User: The target is the SH3 domain of Caenorhabditis elegans PEX13: APHYTAQALFDFQASNEQELSFMNGETLRVAPKEEQPRVRGWLLASVADGSRIGLVPINYVRIVGK
The starting binder is a nanobody, numbered sequentially: EVQLQASGGGLVQAGGSLRLSCAASGSILDFLSMAWYRQSPGKERELVAKSFFGRPTYADSVKGRFTISNDAAKNTVDLQMNSLKPEDTAVYYCNARRLVLGRRAGPEDDVWGQGTQVTVSS

The predicted pose of the binder on its target:
Amino acid sequence: APHYTAQALFDFQASNEQELSFMNGETLRVAPKEEQPRVRGWLLASVADGSRIGLVPINYVRIVGK
Amino acid sequence: EVQLQASGGGLVQAGGSLRLSCAASGSILDFLSMAWYRQSPGKERELVAKSFFGRPTYADSVKGRFTISNDAAKNTVDLQMNSLKPEDTAVYYCNARRLVLGRRAGPEDDVWGQGTQVTVSS
Repeated sequence: APHYTAQALFDFQASNEQELSFMNGETLRVAPKEEQPRVRGWLLASVADGSRIGLVPINYVRIVGK
Repeated sequence: EVQLQASGGGLVQAGGSLRLSCAASGSILDFLSMAWYRQSPGKERELVAKSFFGRPTYADSVKGRFTISNDAAKNTVDLQMNSLKPEDTAVYYCNARRLVLGRRAGPEDDVWGQGTQVTVSS
């Protein structure tokens, strides 16, 4: 299943191992719906090169395609 | 309330293969990670393979020989063990760690299955 592309709208600093840190303007890869955990307000995403993965606040990113 | 059931252990000759399976009684998408550990007599339990949000990592001693895989549709996490060595003889345990938001994680967020014995004869 295809990943979605999102762009970060703000900086975000992870507070634990479950969360993904990112910078404003960063491109993120959002996991397809069938691979998303059932946590309201968060999306499973990775950085563009796939090296880091974790939960991002849904309102900190904008889905831009795919 | 979620329970893990490990299976697939047995006796095998060196060089052989076994596939372990860990069945969860609920959705594995609710877990931060699922992992396989092993313990030999007189030793500490050690991590063998871990699936963190579906991303696998392996202990150096098993890298290239073991493969962890998730199946969200069946709510299982399997460990394919190839090129087995006598040193791999151990009781194997599966573990799942819950996603925890809005509070500090505690011991109740780790779920353990019963062990399954793997014995590799020379």
Where do they meet?

Reply: The site spans the target's polar S15 to E19 loop, its E34 to V39 stretch, and a largely hydrophobic patch including W42, L44, I53 and L55. All structures are predicted, and every binding outcome is computed from them rather than measured. Each round is compared with the baseline, the best design so far.

User: Binder M34, in CDR1, has no steady target contact. Does M34L make the association less stable?

Reply: No, predicted stability is about the same. Leucine makes no steady contact either, and the baseline stays.

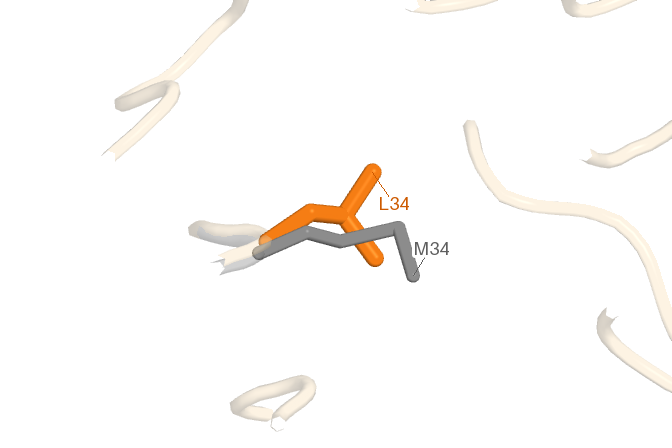
M34L has no target residue near enough to draw; close-ups show old side chains in gray, new in orange and target residues in blue. Here and below, any dashes link polar atoms that lie close in one sampled model; some don't hold up in repeat predictions, and the text doesn't count them.

User: Binder F53, in CDR2, lies against target Q18, L44, I53, G54 and L55, while V100, in CDR3, makes a backbone hydrogen bond to Q18. My colleague thinks F53M with V100L binds more poorly. Is that so?

Reply: Yes, predicted binding is weaker, so both are dropped. L100 keeps the bond and adds target N16, but M53 reaches only L44 and G54. Losing the broad ring may be the cost, though neither edit is tested alone.

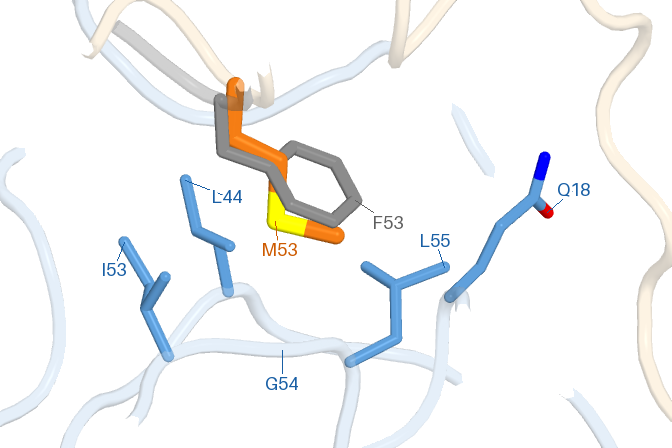
F53M with target Q18, L44, I53, G54 and L55.

User: Binder R55, in CDR2, hydrogen-bonds to the backbone of target G50 and touches I53. Is R55L likely to be harmful?

Reply: No, it is predicted to be beneficial and joins the baseline. Leucine gives up the hydrogen bond but keeps target I53, which probably prefers a compact hydrophobic neighbour to a flexible, charged one.

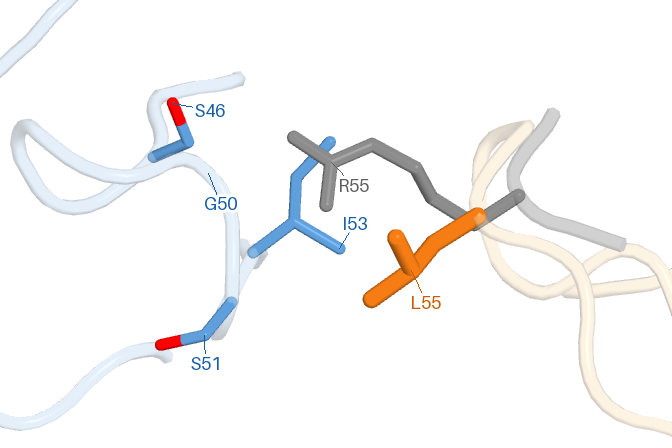
R55L with target S46, G50, S51 and I53.

User: Binder D30, in CDR1, forms a salt bridge with target R38. Does D30Y reduce affinity?

Reply: Yes, predicted affinity falls sharply, so D30 stays. Tyrosine finds no steady contact, and exchanging a small acid for a bulky ring may suit this spot poorly.

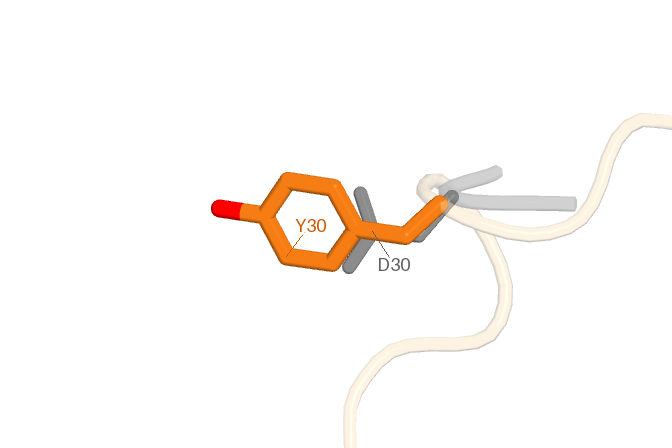
D30Y, with the old binder laid onto the new pose and no target residue near enough to draw.

User: Binder L29, in CDR1, rests against target E35. Does L29M make the association less stable?

Reply: Yes, the modelled association is less stable, and L29 stays. Methionine still touches E35, and binder L99 gains target V39, so the contacts don't explain the decline.

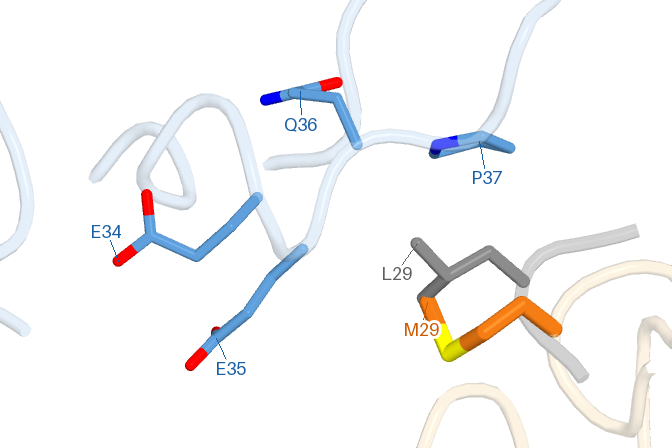
L29M with target E34, E35, Q36 and P37.

User: Back to binder D30 and its salt bridge with target R38. Is my colleague right that D30E binds more poorly?

Reply: No, predicted binding is comparable, and the baseline stays. Glutamate loses the bridge and only grazes target P37. The bridge itself therefore seems dispensable, and tyrosine's problem is more likely its bulk or lack of negative charge.

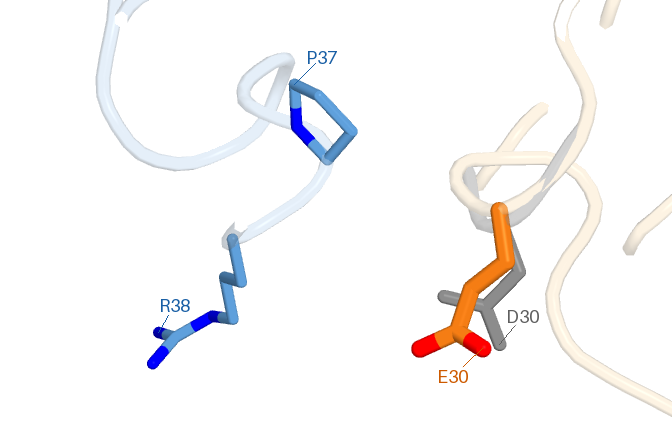
D30E with target P37 and R38.

User: Binder L32, in CDR1, sits against target E17 and Q18. Is L32F likely to be harmful?

Reply: Yes, it is predicted to be very harmful and is set aside. Phenylalanine touches the same residues, while binder L99 gains target V39 and D30 loses its bridge. Since D30E tolerates that loss, the contacts leave so large a drop unexplained.

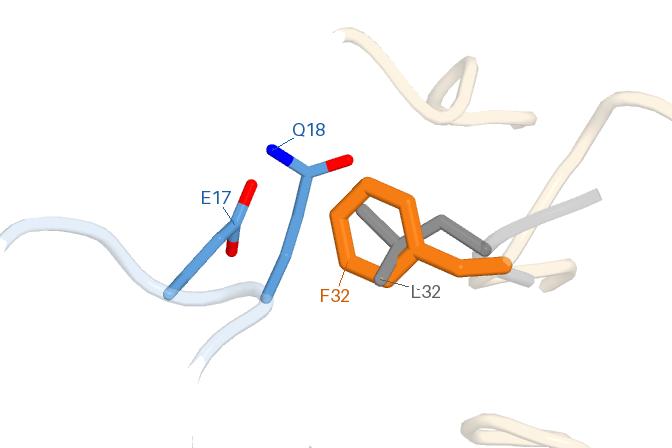
L32F with target E17 and Q18.

User: Binder L101, in CDR3, touches target V39. Does L101P together with L32F, at target E17 and Q18, reduce affinity?

Reply: No, the pair raises predicted affinity, and both enter the baseline. F32 and P101 keep those contacts, and binder R103 gains a backbone hydrogen bond to target Q18. Proline may stiffen CDR3 in a shape that accommodates the ring. It reverses the result of L32F alone, but its effect without F32 is unknown.

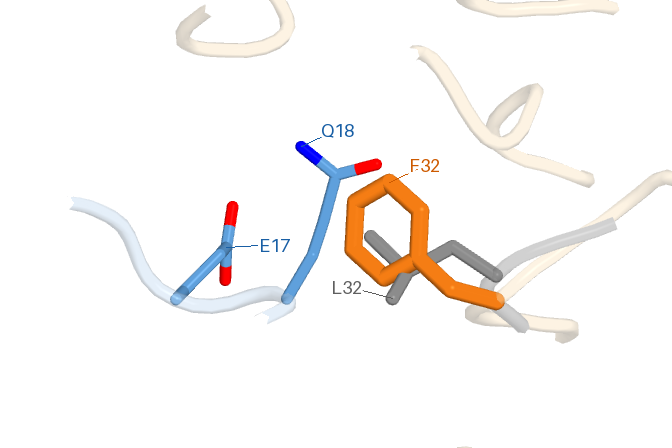
L32F with target E17 and Q18.

User: Binder L99, in CDR3, now contacts target Q18, P37, V39 and L55. Does L99I make the association less stable?

Reply: No, the modelled association becomes more stable, and I99 is carried forward. Isoleucine retains only target P37, so added contact isn't the explanation. Its branching near the backbone may help hold the loop's shape.

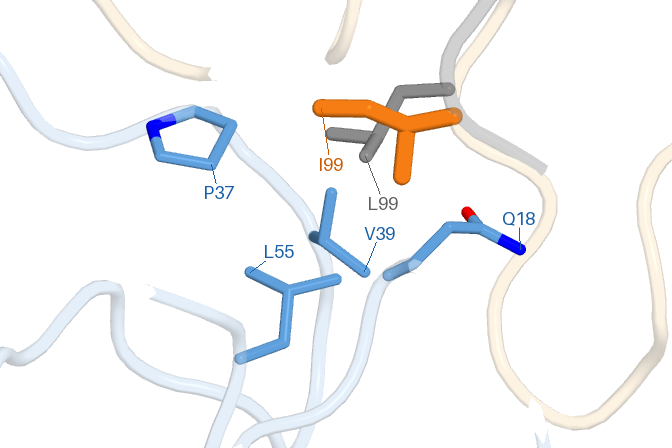
L99I with target Q18, P37, V39 and L55.

User: Binder I99 now leans on target P37. Does I99K bind more poorly, as my colleague thinks?

Reply: Yes, predicted binding is far weaker, so I99 stays. Lysine touches target P37 and V39, and binder P101 gains Q18, W42 and L55. However, binder F53 loses target I53 and G54, and L29 loses E35. A charge among hydrophobic residues probably unsettles the wider interface.

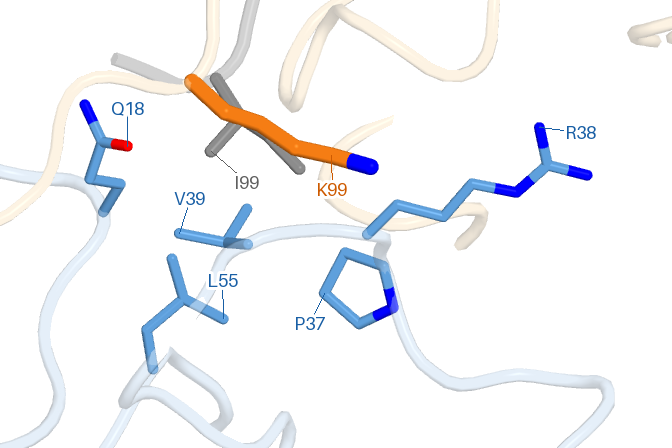
I99K with target Q18, P37, R38, V39 and L55.

User: Binder F32 touches target E17 and Q18, and F52, in CDR2, touches E17 and I53. Is F32T with F52D likely to be harmful?

Reply: Yes, the prediction is much worse, and neither is kept. The complex cannot be placed reliably, so the new contacts are unknown. Removing both rings and putting an acid near target E17 could each contribute.

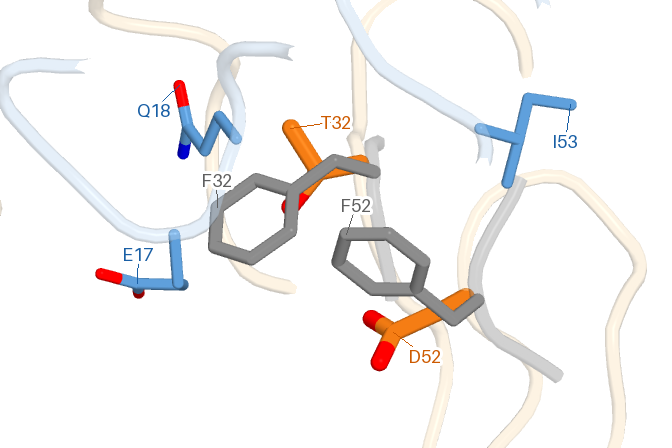
F32T and F52D with target E17, Q18 and I53.

User: In CDR3, binder G102 brushes target N16, E19 and W42, and R104 rests on N16. Does G102N with R104Q reduce affinity?

Reply: No, predicted affinity is essentially unchanged, as is the baseline. N102 remains marginal, while Q104 keeps target N16 and hydrogen-bonds to E17's side chain and backbone. Such bonds may merely replace bonds to water.

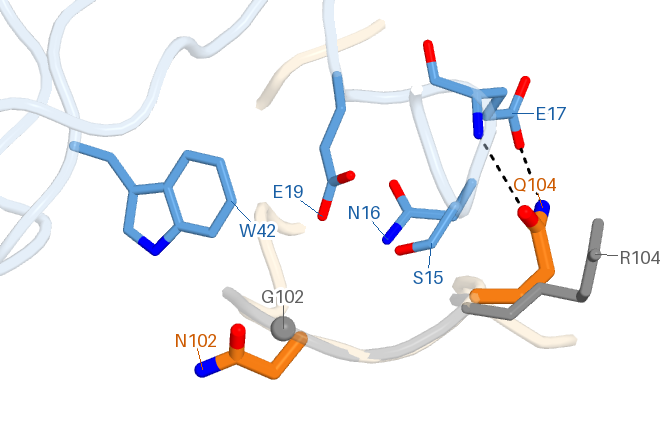
G102N and R104Q with target S15, N16, E17, E19 and W42.

User: Binder F52 spans target E17 and I53. Does F52M make the association less stable?

Reply: Yes, predicted stability drops, and F52 stays. Methionine keeps target E17 but loses I53, suggesting that the rigid ring is better at reaching both.

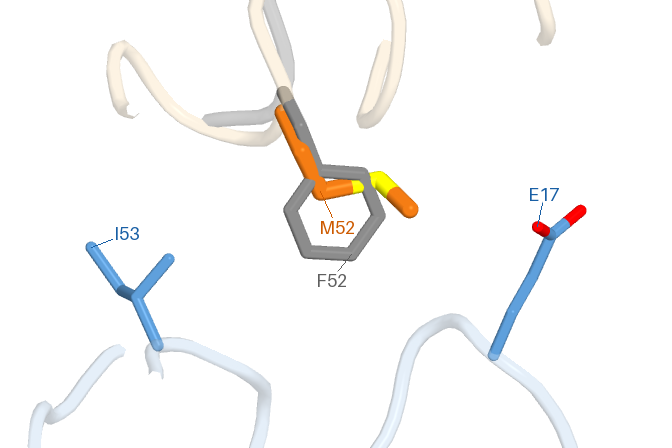
F52M with target E17 and I53.

User: Binder L55 lies against target I53. My colleague expects L55G to bind more poorly. Does it?

Reply: Yes, far more poorly in the prediction, so leucine stays. Glycine makes no steady contact and the pose shifts. CDR3 gains contacts with target N16, Q18 and W42, but binder F53 loses Q18 and G54, and L29 loses E35. A side chain against target I53, which arginine also supplies, probably helps seat CDR2.

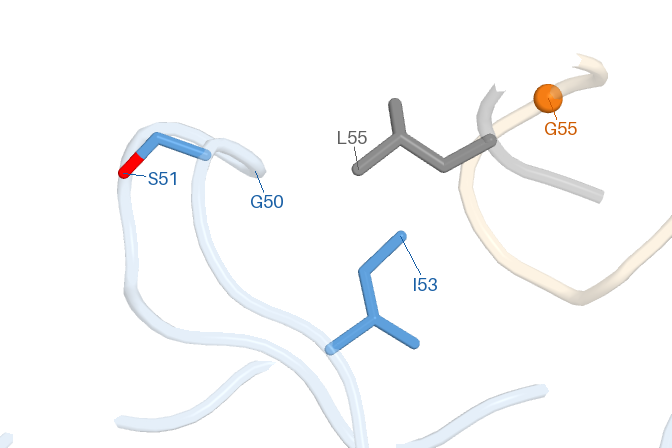
L55G with target G50, S51 and I53.

User: Take binder F52 again, against target E17 and I53. Is F52A likely to be harmful?

Reply: Yes, it is predicted to be harmful and is not kept. Alanine has no steady contact, and binder R103 loses its backbone bond to target Q18. Binder K50 gains a salt bridge to E17, R98 a backbone bond to Q18 and P101 contact with W42, but these apparently cannot replace the ring.

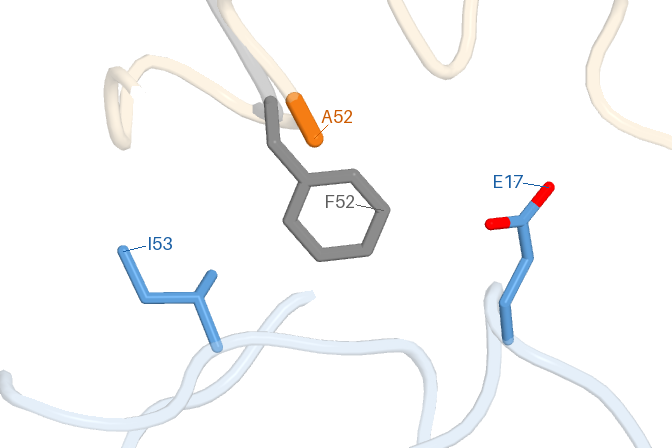
F52A with target E17 and I53.

User: Binder R104 rests on target N16. Does R104N reduce affinity?

Reply: No, predicted affinity holds about level, and the baseline stays. Asparagine only skims target S15, N16 and E17, and binder R103 loses its backbone bond to N16. This edge of the interface seems forgiving.

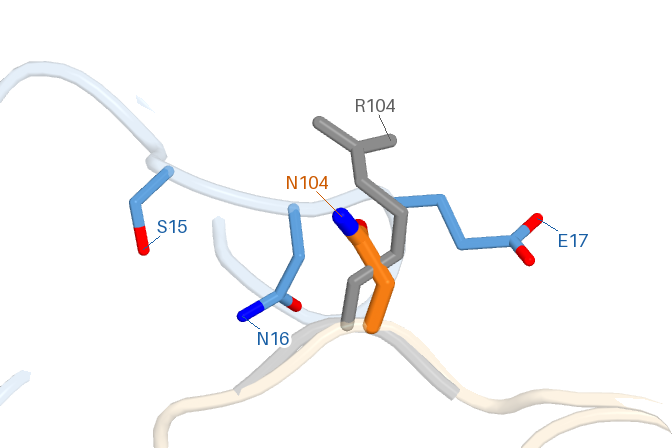
R104N with target S15, N16 and E17.

User: Binder V100 hydrogen-bonds to target Q18 through its backbone. Does V100P make the association less stable?

Reply: Yes, the modelled association is far less stable, so V100 stays. P100 has no steady contact, binder R103 loses its bond to Q18, and L29 loses target E35. Proline lacks a backbone NH and restricts the chain, either of which could disrupt bonding to Q18.

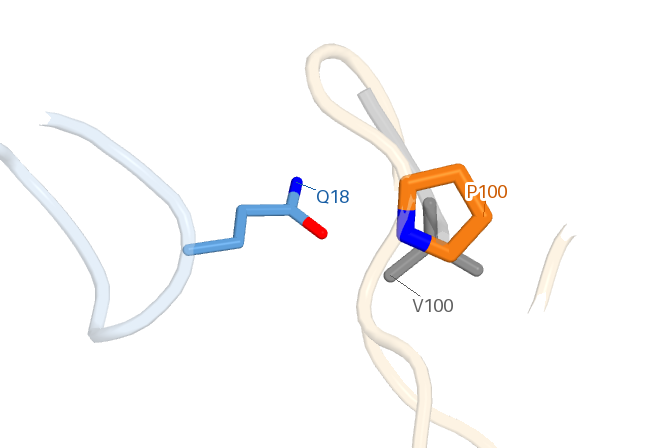
V100P with target Q18.

User: Which design comes out best overall?

Reply: The one carrying L32F, R55L, L99I and L101P, which has a confidently modelled interface and is predicted to bind far better than the start: EVQLQASGGGLVQAGGSLRLSCAASGSILDFFSMAWYRQSPGKERELVAKSFFGLPTYADSVKGRFTISNDAAKNTVDLQMNSLKPEDTAVYYCNARRIVPGRRAGPEDDVWGQGTQVTVSS

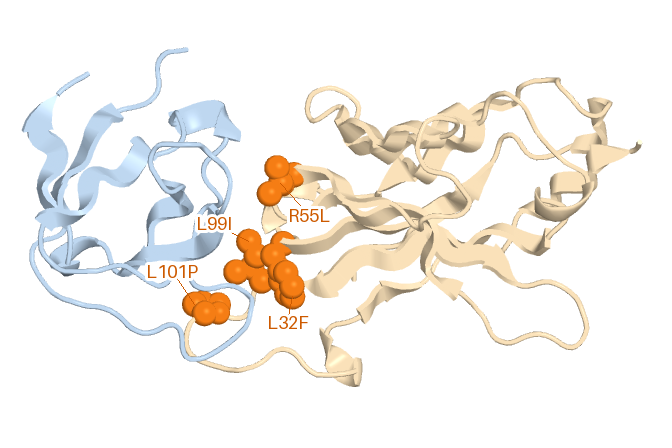
The final complex, with the target pale blue, the binder pale orange and side chains that differ from the start as orange spheres.

User: What does this target want from a binder?

Reply: The predictions favor hydrophobic CDR2 side chains around target I53: phenylalanine at binder 52, leucine at 55 and probably phenylalanine at 53, which covers the widest patch. They also favor leucine at 29 against target E35, isoleucine at 99 against P37, and phenylalanine at 32 when paired with proline at 101.

The target's polar loop is held by a salt bridge from binder R97 to E17, which no edit tests, and by backbone bonds from V100 and R103 to Q18. Either acid suits binder position 30, while 34, 102 and 104 tolerate the substitutions tried.

The predictions argue against shrinking binder 52 or 55, and against methionine at 29, tyrosine at 30, lysine at 99, proline at 100, and F32 without P101. Extra contacts alone are a poor guide, since several designs gain them while predicted binding weakens.